# Nanobody substitutions at a strand and helix surface of thymidylate synthase

The target was a Hyphomicrobiales protein annotated as thymidylate synthase, possibly a single domain of it.

Target sequence: MDWNPSDHDRVVATGEAVACEFGAGLALLHLKSNVYYSLNGVGAFIWEQIQEPRSILDIRSAVLARYNVDAERCKADVEGLLKGLTEAGLARLHREELV

Starting nanobody: QVQLVESGGGLVQAGGSLRLSCAASGNINKIYSMGWYRQTPGSQRELVATIRSYNGNFAGNTNYVDSVKGRFTISGDNAKNTVYLQMSSLKPEDTAVYYCNLLDELTGGILSKVYWGQGTQVTVSS

The site comprised a target strand (Val35 to Leu39), a helical face (Asp77 to Ala88) and nearby residues including Phe22 and Asn40. The nanobody met it mainly through its CDR3 loop. Every structure and binding outcome here was computed, and none was measured.

Each step was compared with the parent sequence, the best design up to that point. Substituted residues are the binder's, numbered sequentially along its chain, and the partners they touch are the target's.

## CDR3 along the target strand

Step 1 changed glycine 109 to serine, leucine 111 to phenylalanine and serine 112 to proline. Gly109 had grazed Asn40, Leu111 had nestled among Tyr37, Leu39, Leu81, Gly84 and Leu85, and Ser112 had paired backbones with Ser38. The predicted outcome was a large loss of binding. No reliable pose emerged, perhaps because proline lacks the amide hydrogen used in strand pairing.

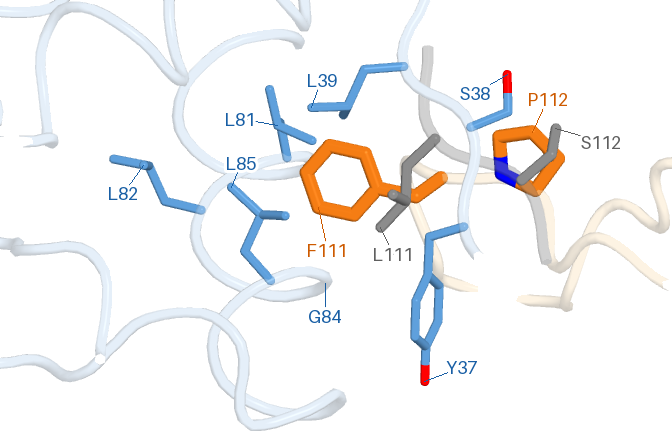
Leucine 111 to phenylalanine and serine 112 to proline, overlaid on the parent's pose near target Ser38 and Leu81, with old side chains gray, new ones orange and target residues blue. Dashes in these pictures mark polar contacts in a single prediction; the text goes by what most predictions agree on, which may be fewer bonds.

Step 2 changed threonine 107 to alanine, isoleucine 110 to serine and serine 112 to tyrosine. Thr107 had rested on Gly80, Ile110 on Asn40, Asp77 and Leu81, and Ser112 had bonded to Ser38. Modelled binding regressed from the parent sequence. Backbone bonds survived, but Ala107 only brushed the helix and Ser110 packed against Leu81 alone, suggesting that the smaller side chains covered too little surface.

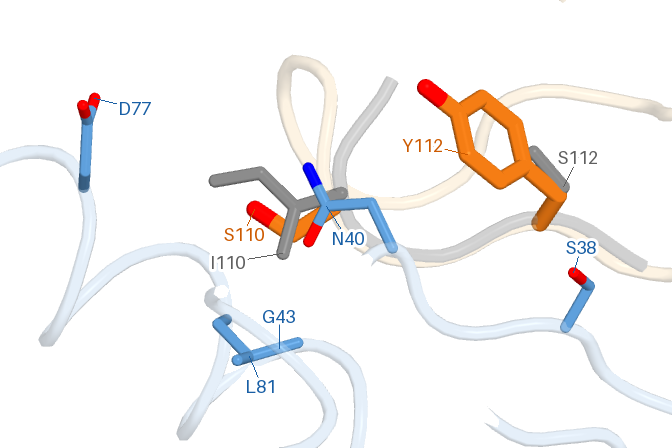
Isoleucine 110 to serine and serine 112 to tyrosine, beside target Ser38, Asn40 and Leu81.

Step 3 changed serine 33 to threonine, leucine 111 to arginine and lysine 113 to proline. Ser33, in CDR1, had no steady partner, Leu111 occupied the hydrophobic pocket between strand and helix, and Lys113 lay on Val35. The variant was predicted to bind far less strongly, and its placement was uncertain. Either a buried charge or a proline-distorted strand could account for that.

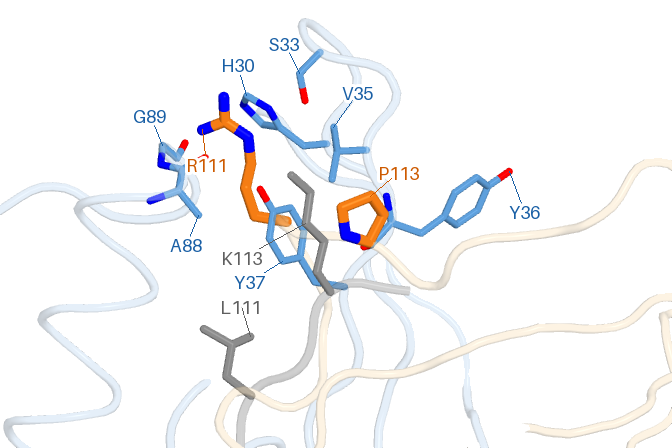
Leucine 111 to arginine and lysine 113 to proline, overlaid on the parent's pose near target Val35 and Tyr37.

Step 4 changed asparagine 101 to methionine, serine 112 to asparagine and lysine 113 to arginine. The old residues had, respectively, brushed Phe22, paired with Ser38 and touched Val35. The prediction was an improvement, and this became the parent sequence. Met101 had no steady partner, Arg113 stayed on Val35, and Asn112 added a second hydrogen bond to Ser38. That bond plausibly helped, although it was not tested alone.

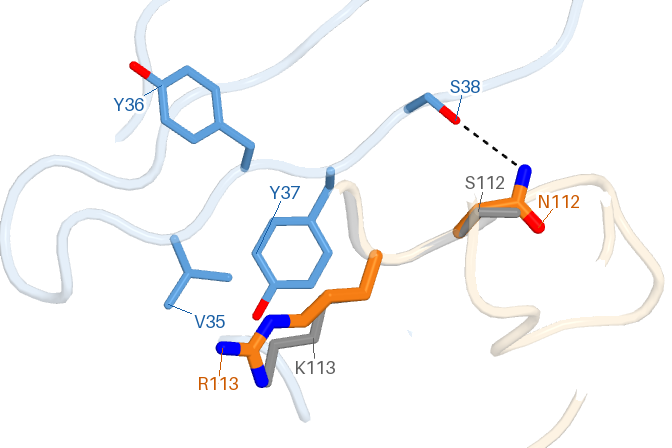
Serine 112 to asparagine and lysine 113 to arginine, beside target Val35 and Ser38.

Step 5 changed leucine 106 to phenylalanine, asparagine 112 to histidine and valine 114 to isoleucine. Leu106 had touched Tyr37, Asn112 had bonded twice to Ser38, and Val114 had lain along Tyr36 to Ser38, pairing backbones with Tyr36. The computed outcome was a large loss of binding. Phe106 gained Gly84 and Ala88, and Ile114 gained Phe22, but the extra Ser38 bond vanished and binder Thr107 lost its helix packing. Added bulk apparently could not compensate.

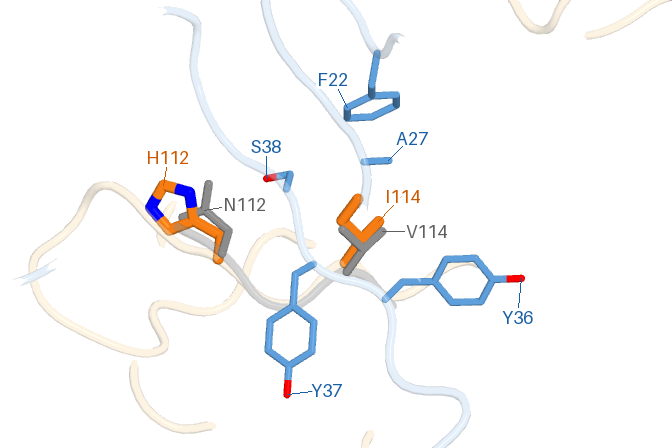
Valine 114 to isoleucine and asparagine 112 to histidine, beside target Phe22, Tyr36 and Ser38.

Step 6 changed leucine 103 to histidine, threonine 107 to glycine and valine 114 to alanine. Leu103 had skimmed Phe22 and Ser38, Thr107 had covered Gly80 and Leu81, and Val114 had lined the strand. Predicted binding fell far below the parent's, with no dependable pose. Trimming side chains from helix and strand together may have removed too much packing.

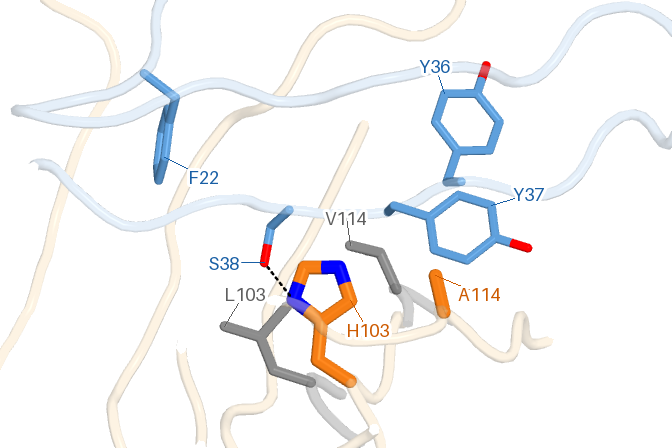
Valine 114 to alanine and leucine 103 to histidine, beside target Phe22 and Tyr36.

## The helical face and the pocket

Step 7 changed isoleucine 110 to serine, asparagine 112 to glycine and arginine 113 to lysine. Ile110 had bridged Asn40 and the helix, Asn112 had held Ser38, and Arg113 had touched Val35. The variant was expected to bind much more weakly and could not be placed confidently. Serine offers little nonpolar surface, and glycine may have loosened the paired strand.

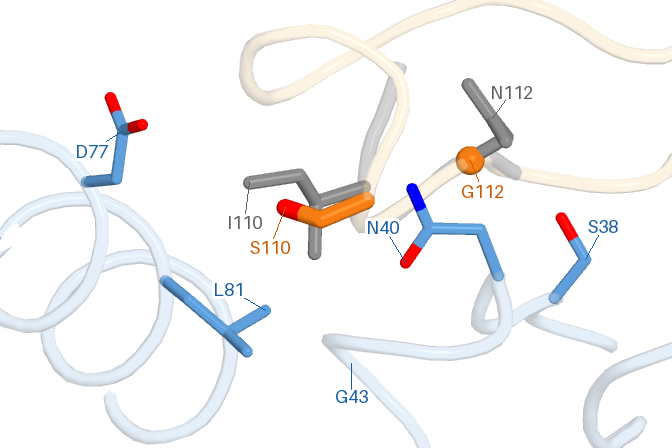
Isoleucine 110 to serine and asparagine 112 to glycine, beside target Ser38, Asn40 and Leu81.

Step 8 changed threonine 107 to alanine, isoleucine 110 to tyrosine and asparagine 112 to tyrosine. The first two had shared Leu81, while Asn112 had bonded to Ser38. This was a major predicted setback. Tyr110 reached Val42 and hydrogen-bonded to Asp77, but Ala107 scarcely met the helix, Tyr112 lacked the extra Ser38 bond, and binder Leu111 lost Leu81. The ring at 110 may have disturbed its neighbours' fit.

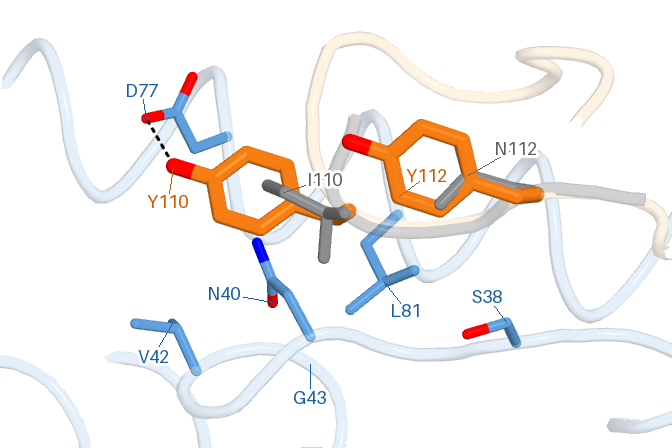
Isoleucine 110 and asparagine 112, each to tyrosine, beside target Ser38, Val42 and Asp77.

Step 9 changed tyrosine 54 to isoleucine, methionine 101 to asparagine and leucine 111 to phenylalanine. Only Leu111, in the pocket, had steady contacts. The modelled outcome was a gain in binding, and all three were carried forward. Ile54, in CDR2, had no steady partner and Asn101 grazed Phe22. Phe111 kept leucine's partners and added Ala88 and Leu90, so fuller pocket filling was the likeliest explanation. Its failure in step 1 probably reflected the accompanying substitutions.

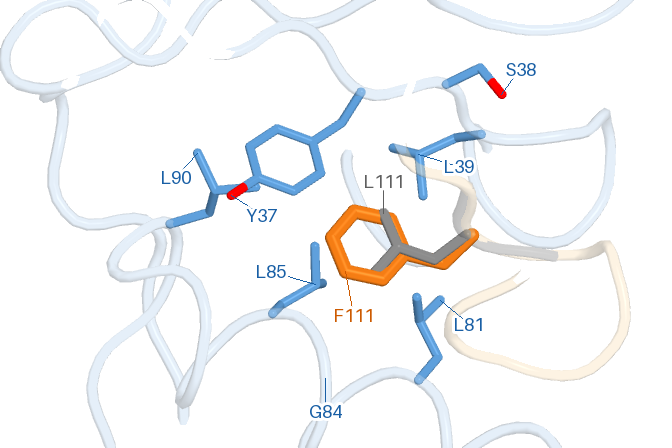
Leucine 111 to phenylalanine, among target Tyr37, Leu39, Leu81, Leu85 and Leu90.

Step 10 changed isoleucine 31 to arginine, isoleucine 110 to aspartate and phenylalanine 111 to leucine. Ile31 had no steady partner, Ile110 had covered Asn40, Asp77 and Leu81, and Phe111 had filled the pocket. Computed binding regressed sharply. Asp110 gained a hydrogen bond to Asn40 but sat near Asp77, where like charges probably repelled. Leu111 missed Leu81, Ala88 and Leu90, and binder Thr107 lost the parent's hydrogen bond to the Gly80 backbone.

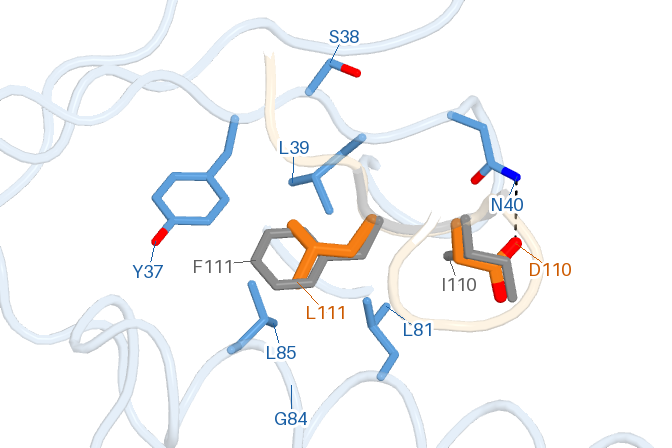
Phenylalanine 111 to leucine and isoleucine 110 to aspartate, beside target Asn40 and Leu81.

Step 11 changed isoleucine 110 to phenylalanine, arginine 113 to valine and valine 114 to glutamate. These had lain against the helix, Val35 and Tyr36, respectively. The variant was predicted to bind far less strongly, and no trustworthy pose resulted. A charge against the aromatic strand residues or crowding at 110 may have contributed.

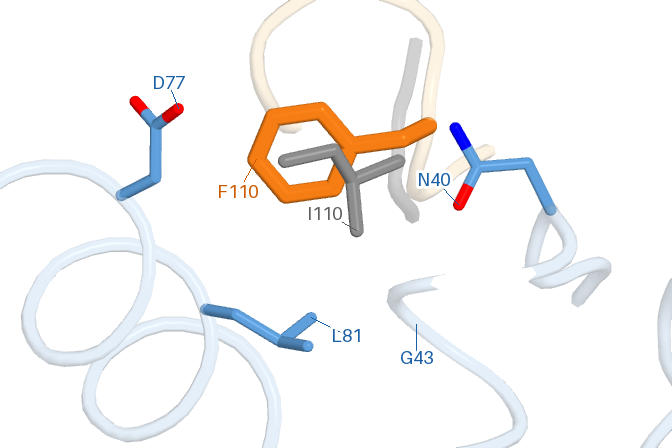
Isoleucine 110 to phenylalanine, beside target Asn40, Asp77 and Leu81.

## Packing on either side of the strand

Step 12 changed phenylalanine 111 to leucine and valine 114 to phenylalanine. Phe111 had reached Ala88 and Leu90, and Val114 had lined Tyr36 to Ser38. The prediction was a severe setback. Leu111 gave up both of those pocket contacts, while Phe114 added Ala27. The emptier pocket probably mattered, though the ring at 114 may also have fitted poorly.

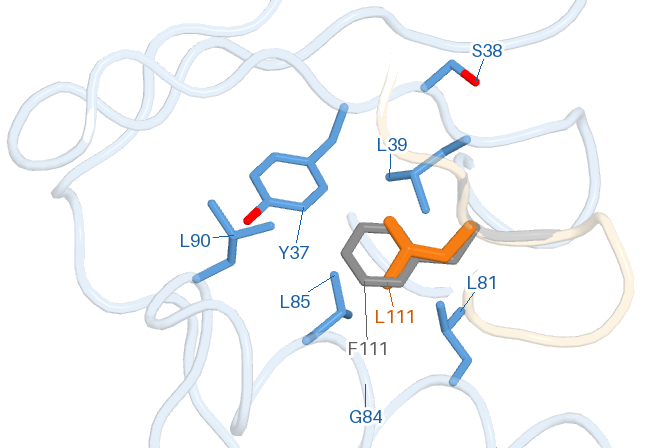
Phenylalanine 111 to leucine, among target Tyr37, Leu85 and Leu90.

Step 13 changed threonine 107 to asparagine, isoleucine 110 to arginine and arginine 113 to tryptophan. Thr107 had bonded to Gly80, Ile110 had shared Leu81 with it, and Arg113 had touched Val35. The expected outcome was a large loss of binding, with the pose unresolved. Arginine might have paired with Asp77, but two more polar side chains probably suited Leu81 poorly.

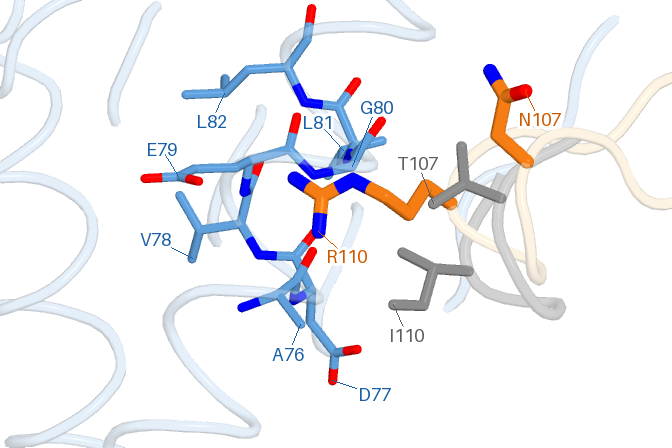
Isoleucine 110 to arginine and threonine 107 to asparagine, overlaid on the parent's pose near target Asp77, Gly80 and Leu81.

Step 14 changed leucine 103 to tryptophan and isoleucine 110 to asparagine. Leu103 had brushed Phe22 and Ser38, and Ile110 had spanned Asn40 and the helix. Modelled binding dropped far below the parent's. Without a reliable pose, crowding by tryptophan could not be distinguished from lost nonpolar packing at 110.

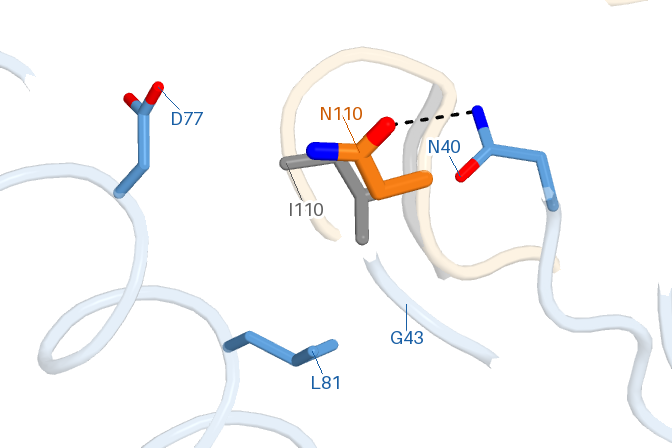
Isoleucine 110 to asparagine, beside target Asn40, Asp77 and Leu81.

Step 15 changed glycine 109 to histidine, phenylalanine 111 to tyrosine and asparagine 112 to proline. Gly109 had skimmed Asn40, Phe111 had occupied the pocket, and Asn112 had held Ser38. The variant was computed to bind much more weakly and found no convincing position. Proline again threatened backbone pairing, and tyrosine risked burying a hydroxyl among leucines.

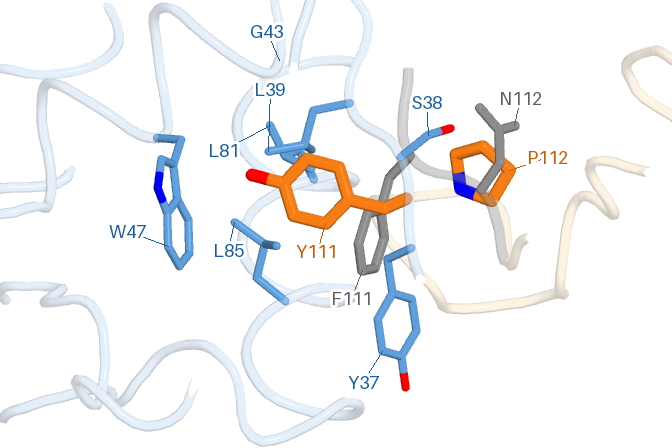
Phenylalanine 111 to tyrosine and asparagine 112 to proline, overlaid on the parent's pose near target Ser38, Leu39 and Leu85.

Step 16 changed threonine 107 to asparagine, isoleucine 110 to leucine and phenylalanine 111 to leucine. All three had touched Leu81. This was a large predicted setback. Asn107 lost Leu81 and the Gly80 hydrogen bond, Leu110 traded packing on Asn40 for Val42, and Leu111 fell short of Ala88 and Leu90. Shape seemed to matter as well as hydrophobicity.

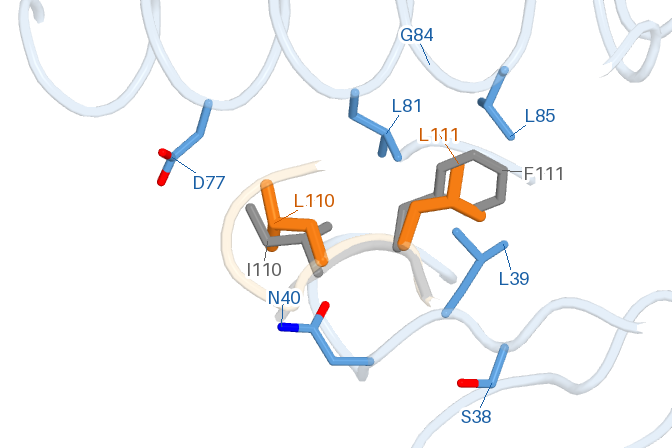
Phenylalanine 111 and isoleucine 110, each to leucine, beside target Asn40, Leu81 and Leu85.

Step 17 changed tyrosine 32 to asparagine and valine 114 to methionine. Tyr32 had no steady partner, and Val114 had lain along Tyr36 to Ser38. The predicted outcome was a gain in binding, and both were kept. Asn32 made no steady contact. Met114 preserved the Tyr36 backbone bond and added Phe22 and Ala27, while binder Leu103 settled onto Phe22 and Ser38 and binder Arg113 gained Tyr37. Methionine's flexibility may have let it fit where the stiffer isoleucine and phenylalanine did not, although none was tested alone.

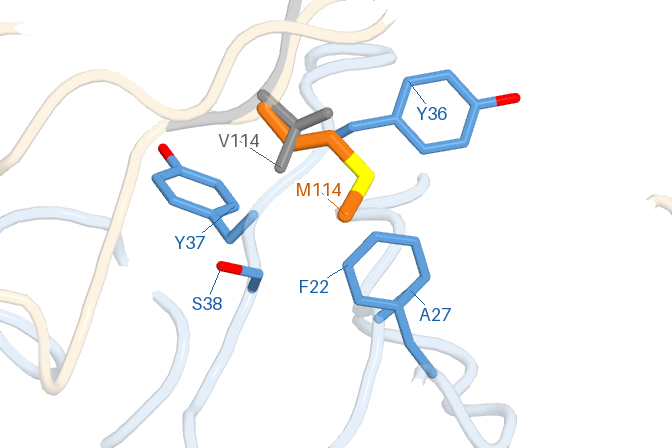
Valine 114 to methionine, beside target Phe22, Ala27 and Tyr36.

## The interface as a whole

The step 17 design was the best overall, with a confidently modelled interface and far better predicted binding than the start. It carried Asn32, Ile54, Phe111, Asn112, Arg113 and Met114.

Final nanobody: QVQLVESGGGLVQAGGSLRLSCAASGNINKINSMGWYRQTPGSQRELVATIRSINGNFAGNTNYVDSVKGRFTISGDNAKNTVYLQMSSLKPEDTAVYYCNLLDELTGGIFNRMYWGQGTQVTVSS

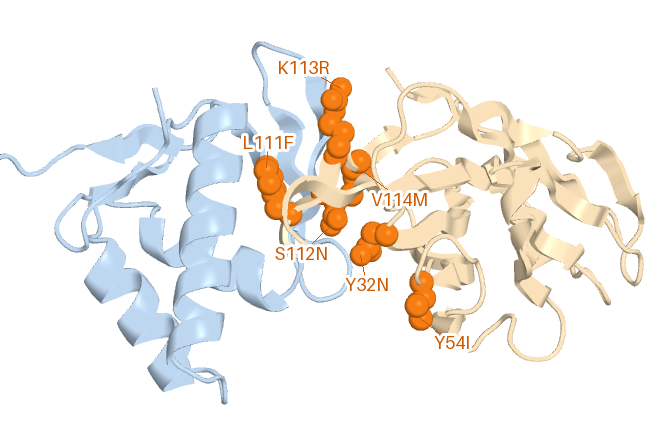
The final complex, with target pale blue, binder pale orange and side chains that differ from the start as orange spheres.

The predictions favored a CDR3 whose backbone at 110, 112 and 114 paired with target Asn40, Ser38 and Tyr36. On the helix side, they favored phenylalanine at binder position 111 to fill the pocket, flanked by Ile110 and Thr107 against target Leu81. Along the strand, they favored a small hydrogen-bonding asparagine at 112, a long side chain at 113 over target Val35 and Tyr37, and flexible, nonpolar methionine at 114 reaching target Phe22 and Ala27.

Because substitutions came in groups, the warnings are inferences. The predictions disfavored proline in the paired strand, charge at 111 or 114, an acid near target Asp77, and smaller side chains at 107 or 114. Every variant that replaced Ile110 was predicted to bind worse.